Mutating a minibinder against a DUF2489 domain-containing protein

The target is a DUF2489 domain-containing protein from Gammaproteobacteria.

Target sequence: MDVKDQEKIIDTCQSLVNDDINFIEGCRQLVSLRNQLNLENDSDFLPFVGVASETDGYPEPSIRENFSSDYLKRIDEEVSDYIALVRPSIVDACSALISKYKVL

Starting binder sequence: MEEKILELVEKQFPELYPFVERRLRELVELAKEAASLEEAIRKIAKVMLERAENVKPDTPFGKLYKMLMEEYGEDEEGFKKILAKVIESGKKQ

Modelled complex:
Amino acid sequence: MDVKDQEKIIDTCQSLVNDDINFIEGCRQLVSLRNQLNLENDSDFLPFVGVASETDGYPEPSIRENFSSDYLKRIDEEVSDYIALVRPSIVDACSALISKYKVL
Amino acid sequence: MEEKILELVEKQFPELYPFVERRLRELVELAKEAASLEEAIRKIAKVMLERAENVKPDTPFGKLYKMLMEEYGEDEEGFKKILAKVIESGKKQ
Repeated sequence: MDVKDQEKIIDTCQSLVNDDINFIEGCRQLVSLRNQLNLENDSDFLPFVGVASETDGYPEPSIRENFSSDYLKRIDEEVSDYIALVRPSIVDACSALISKYKVL
Repeated sequence: MEEKILELVEKQFPELYPFVERRLRELVELAKEAASLEEAIRKIAKVMLERAENVKPDTPFGKLYKMLMEEYGEDEEGFKKILAKVIESGKKQ
């Protein structure tokens, strides 16, 4: 894994901590980076895998227009409640990854 | 046959292809690690059925779900079969 890949992980984690990225999309990006970089055995990514798994039904912005407004309202509320529940754990997981990949 | 779903989505539902491809890869990785793969498949199949019930029929996603239901069935078991084929296709990379 090169320095640019490490920077992508750190940048995404910082964005999640700072609330500068959509929470679900940030977690999904970290899972995508994990898979692209063959880091499946790195347990530091498991919290993000958990969020992605629990929210796999949540529509991305690009496909939301395919669904009824009532459905979107309900699922947005459910996801909002879930995010409030898991945010502290995700922030801790981000801090761990940032510490792991900071340039020494 | 395993790549038929992605090929069909790319040709007939190009707006959905990047999303479907990304989700397929994530699903395959989840399946490799899950202690309860069957439970993961069941959960996702329930989500797909709920989506099929709430999709606007004249949209790309609505048309995609209609086609998948015709190919594999119209219920949770049908979606489990779709997911099993998707996971098997991803393992053959």

All structures here are computed, and every effect is predicted from the modelled interface rather than measured.

What does R25H do to the binding of the starting design, our first reference?

Result: It is predicted to impair binding. Binder Arg25, in helix 2, has no stable contact with the target, yet with histidine there the mutant cannot be placed reliably. The contacts do not explain why.

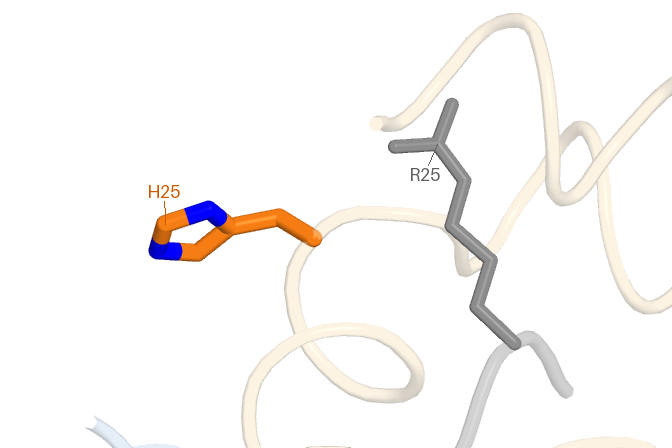
R25H overlaid on the reference pose, with the old side chain gray and the new one orange; target residues would be blue, but none is near enough to draw. The close-ups each come from a single predicted structure, whose polar contacts are dashed; some don't hold up in repeat predictions, and the text doesn't count them.

Imagine a binder that differs from the reference only by F61L. How would its affinity compare?

Result: Its predicted affinity is much higher. Binder Phe61, in helix 4, rests against target Ile63, Asn66 and Phe67. Leucine keeps all three contacts and adds a backbone hydrogen bond to Asn66, so a smaller, more flexible hydrophobic side chain may let the helix settle better. This mutant becomes the reference.

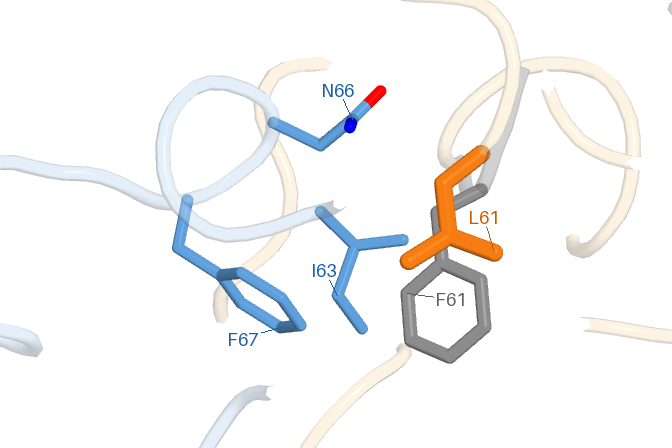
F61L beside target Ile63, Asn66 and Phe67.

If I introduce F19A+E26R, does binding go down?

Result: Yes, predicted binding drops sharply. In binder helix 2, Phe19 lies against target Glu60 and Ile63, which alanine hardly reaches. Binder Glu26 has no regular partner, whereas Arg26 forms a salt bridge with target Asp56 but also presses against the like-charged target Arg28. This mutant alone cannot apportion the loss between its mutations.

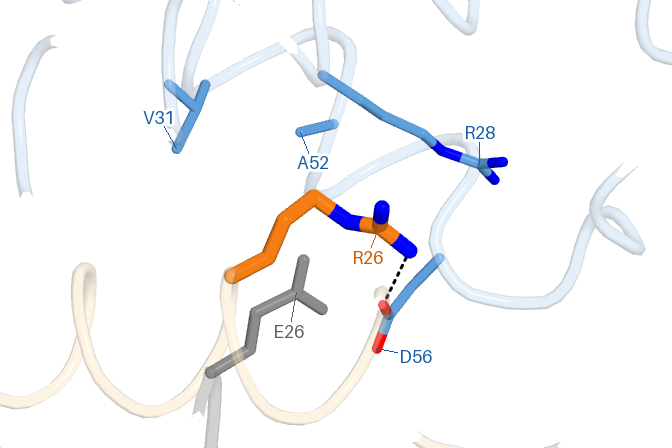
E26R with target Arg28, Val31, Ala52 and Asp56.

Can I order F19A alone without worrying about losing binding?

Result: No, binding is expected to drop, though less than with the pair. Alanine only grazes target Glu60, Ser62 and Ile63, and binder Arg22 trades its salt bridge with target Glu60 for one with target Glu25. The ring probably fills space that a methyl group cannot. The milder loss also suggests that E26R adds harm when Phe19 is absent.

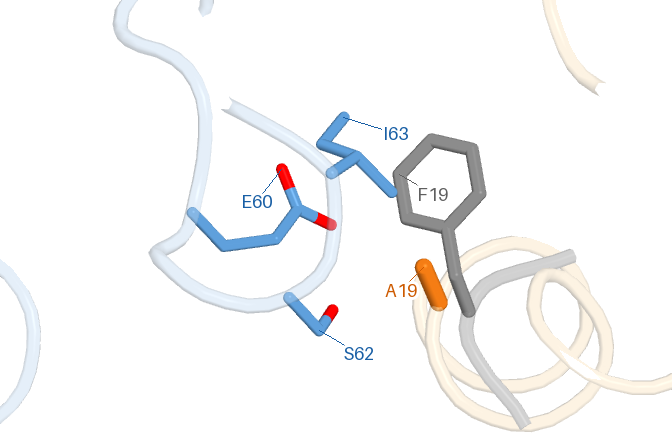
F19A with target Glu60, Ser62 and Ile63.

What effect does E26R+A40F have on binding?

Result: It enhances predicted binding. Neither original binder residue has a lasting target contact. Arg26 again lies against target Arg28 but now pairs with target Glu60, while Phe40, in helix 3, just brushes target Ser53. Binder Glu29 also gains a salt bridge to target Arg34, and binder Leu30 reaches target Val49. Neither mutation is tested alone, so the credit goes to the pair, and both join F61L in the reference.

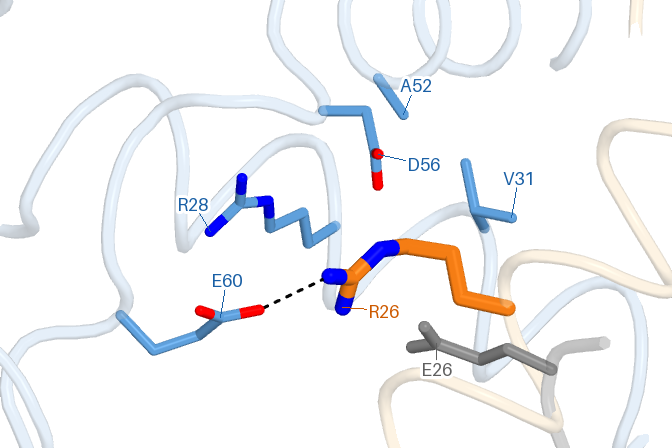
E26R among target Arg28, Val31, Ala52, Asp56 and Glu60.

Suppose the only change from this reference is R51N. How would affinity compare?

Result: It is predicted to be far lower. Binder Arg51, in helix 3, hydrogen-bonds to the backbone of target Asp56 and Tyr58, pairs with target Glu60 and touches target Phe67, although it sits near the positive target Arg28. The shorter, neutral asparagine keeps only the Phe67 contact. The polar network may be lost here with too little to compensate.

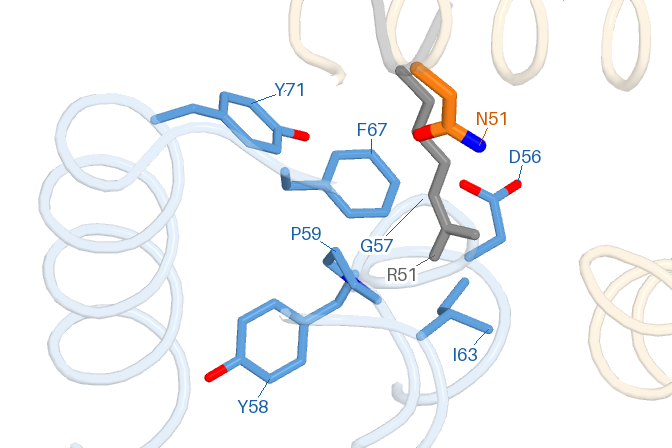
R51N with target Asp56, Gly57, Tyr58, Pro59, Ile63, Phe67 and Tyr71.

If I make L30E, does binding fall?

Result: Yes, modelled binding falls steeply. Binder Leu30, in helix 2, covers Val49, Ala52 and Ser53 on a target helix, whereas glutamate finds no stable partner. A carboxylate is costly to strip of water, which probably makes it a poor match for this largely nonpolar patch.

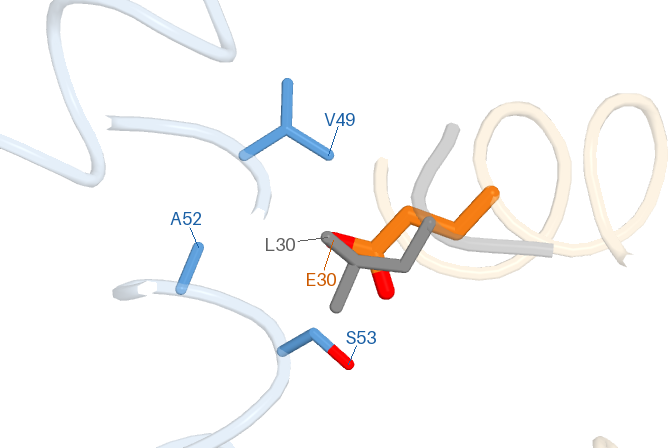
L30E facing target Val49, Ala52 and Ser53.

Can I order R51E and expect to keep binding?

Result: Yes, binding is predicted to improve. Like asparagine, glutamate keeps only the contact with target Phe67, so losing the arginine's polar network cannot by itself explain R51N. Both replacements remove a positive charge near target Arg28, but only glutamate adds a negative one, which may suit that neighbourhood. Binder Arg22 also takes over from Arg26 as the partner of target Glu60. Glu51 makes no salt bridge to the target itself, so the explanation is tentative. R51E is carried into the reference.

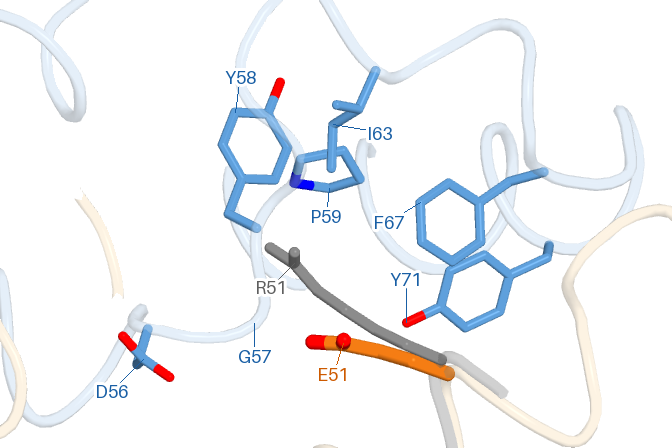
R51E with target Asp56, Gly57, Tyr58, Pro59, Ile63, Phe67 and Tyr71.

What does L30H do to binding?

Result: It greatly impairs predicted binding. Of the three target residues under binder Leu30, histidine keeps Ala52 and loses Val49 and Ser53. It gains a hydrogen bond to target Asp56, but binder Arg23 and Arg26 both lose their salt bridges to that residue. As with glutamate, a polar side chain seems a poor substitute for leucine's close fit.

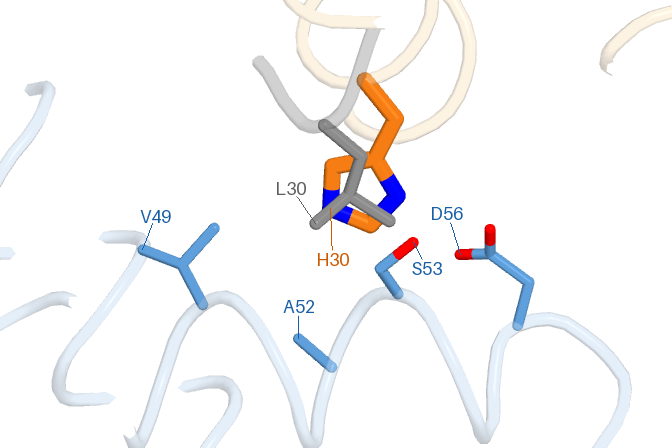
L30H with target Val49, Ala52, Ser53 and Asp56.

Picture the reference with just N54D added. How would its affinity compare?

Result: Computed affinity is much lower. Binder Asn54, in helix 3, makes a backbone-to-backbone hydrogen bond with target Ser68 and leans on target Tyr71. Aspartate keeps both and adds a salt bridge to target Arg74, so the local contacts do not explain the loss. The binder as a whole shifts, however, taking its Phe19 off target Glu60 and its Arg26 off target Arg28, which may outweigh the new bridge.

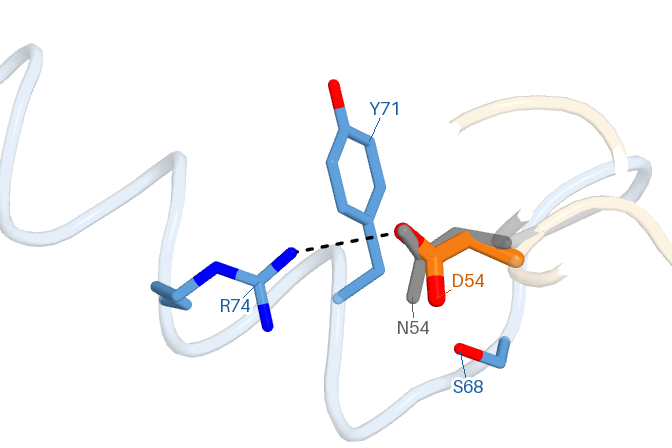
N54D beside target Ser68, Tyr71 and Arg74.

Does binding go down if I introduce K43E?

Result: Yes, a large drop is predicted. Binder Lys43, in helix 3, hydrogen-bonds to target Ser53 and forms a salt bridge with target Glu54. Glutamate makes neither contact, and the binder moves on the target. Reversing the charge probably turns attraction to Glu54 into repulsion.

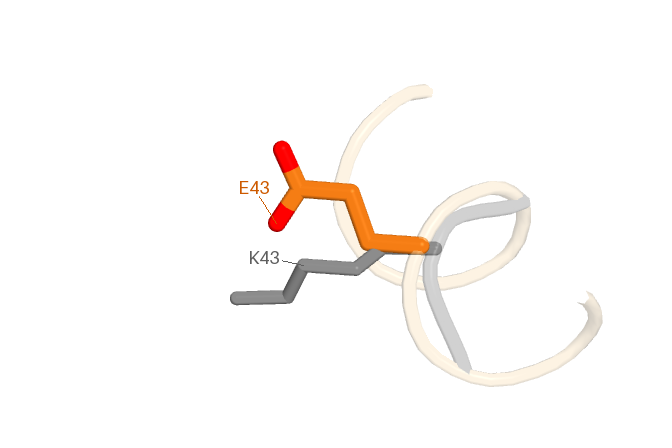
K43E with the reference binder overlaid on the mutant's pose and no target residue near enough to draw.

Can I order V55Y without risking binding?

Result: No, binding is expected to fall a long way. Binder Val55 sits in the loop after helix 3, against target Phe67. With tyrosine there, no dependable bound arrangement emerges. The large ring may not fit where the compact valine does, but there are no reliable new contacts to confirm this.

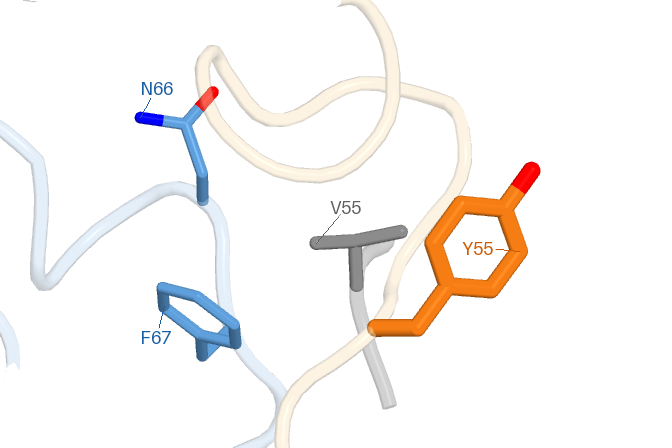
V55Y overlaid on the reference pose, with target Asn66 and Phe67.

How does E50Q affect binding?

Result: It leaves predicted binding about the same. Binder Glu50, in helix 3, touches target Tyr71 and forms a salt bridge with target Arg74. The similarly sized glutamine gives up the bridge but stays against Tyr71 and hydrogen-bonds to it, plausibly an even trade. The reference keeps Glu50.

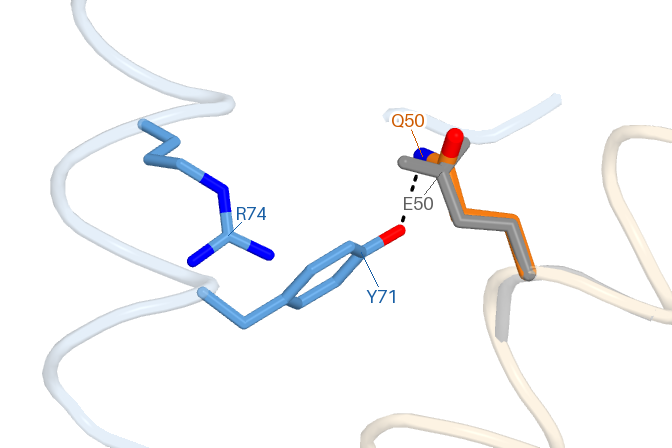
E50Q beside target Tyr71 and Arg74.

Imagine a mutant that differs from the reference by L30K+L61V. Where would its affinity stand?

Result: It is predicted to stand far below the reference. Binder Lys30 abandons target Val49, Ala52 and Ser53 for a salt bridge with target Asp56, which loses its bridges to binder Arg23 and Arg26. Binder Val61 still touches target Asn66 but lacks leucine's backbone hydrogen bond to it and its contact with target Phe67. Either mutation could be responsible, although the loss fits the other polar replacements of Leu30.

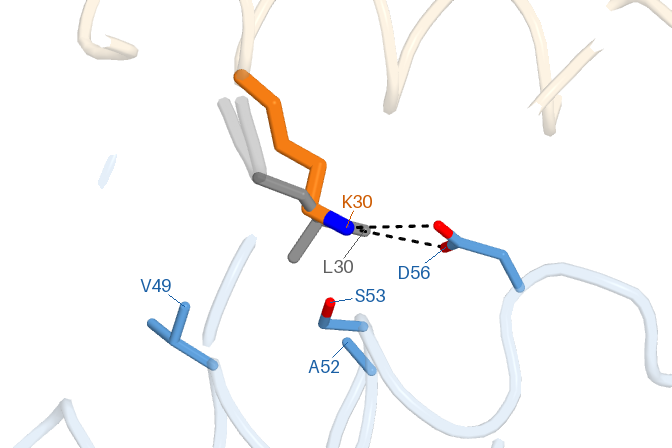
L30K with target Val49, Ala52, Ser53 and Asp56.

If I introduce I44A+P60K, do I lose binding strength?

Result: Yes, the computed loss is large. Binder Ile44, in helix 3, rests on target Asp56, and alanine loses that contact. In helix 4, binder Pro60 only skims target Asn66, while Lys60 makes a backbone hydrogen bond to it. The binder also changes position. Lost bulk at 44 or lost proline rigidity at 60 could be the cause, but the two are not separated.

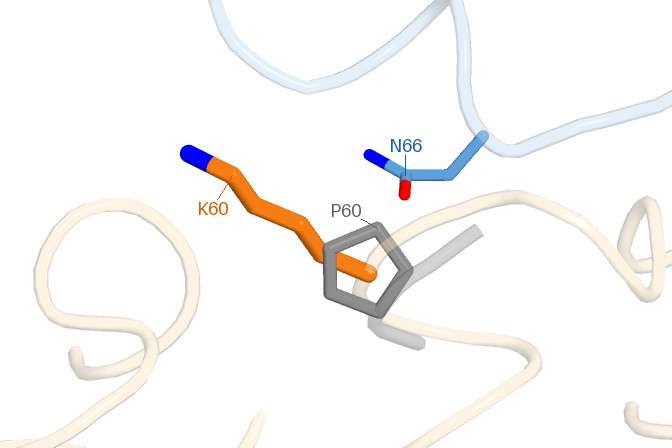
P60K next to target Asn66.

Can I order T59E without worrying about binding?

Result: No, predicted binding is much weaker. Binder Thr59, in the loop before helix 4, nestles against target Asn66 and hydrogen-bonds to it. The glutamate mutant cannot be positioned on the target with any certainty. A longer, charged side chain probably cannot reproduce threonine's short-range fit.

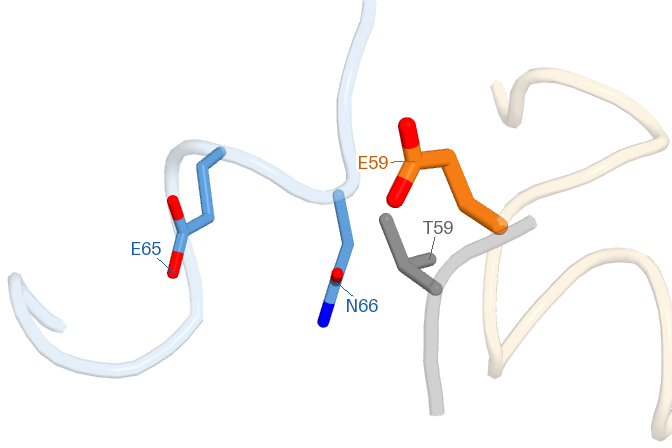
T59E overlaid on the reference pose, with target Glu65 and Asn66.

The top-ranked design in the series carries E26R+A40F+R51E+F61L. It is predicted to bind far better than the starting binder, and its interface is modelled with confidence.

Final binder sequence: MEEKILELVEKQFPELYPFVERRLRRLVELAKEAASLEEFIRKIAKVMLEEAENVKPDTPLGKLYKMLMEEYGEDEEGFKKILAKVIESGKKQ

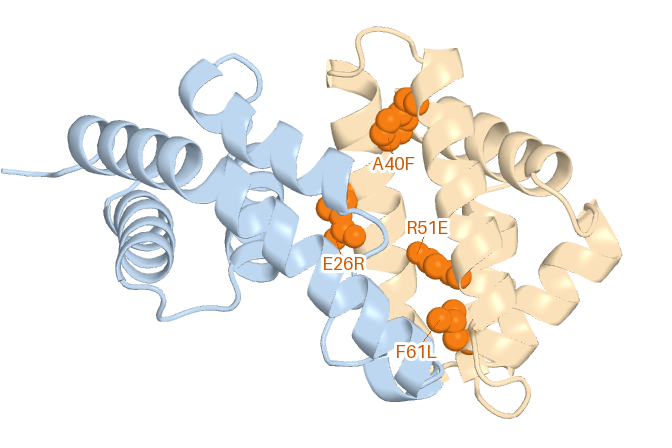
The whole final complex, with the target pale blue, the binder pale orange and the side chains that differ from the start as orange spheres.

Against this target, the predictions favor well-sized hydrophobic side chains on two patches. Binder Leu30 covers target Val49, Ala52 and Ser53. Along the target stretch from Glu60 to Phe67, the binder does best with a large ring at 19, a compact valine at 55 and leucine in preference to phenylalanine at 61. Polar contacts surround these patches: binder Lys43 pairs with target Glu54, binder Thr59 bonds to target Asn66, and the backbones of binder Asn54 and Lys56 meet those of target Ser68 and Asn66.

Elsewhere on the binder, the predictions favor glutamate at 51 over arginine and especially asparagine, Arg26 together with Phe40, and keeping Arg25 and the Ile44 and Pro60 combination. Position 50 accepts glutamate or glutamine. They disfavor polar or charged residues at 30, alanine at 19, tyrosine at 55, and acidic residues at 43, 54 or 59. A new salt bridge or hydrogen bond is not enough to recommend a mutation, since several mutants gain one and still have much weaker predicted binding.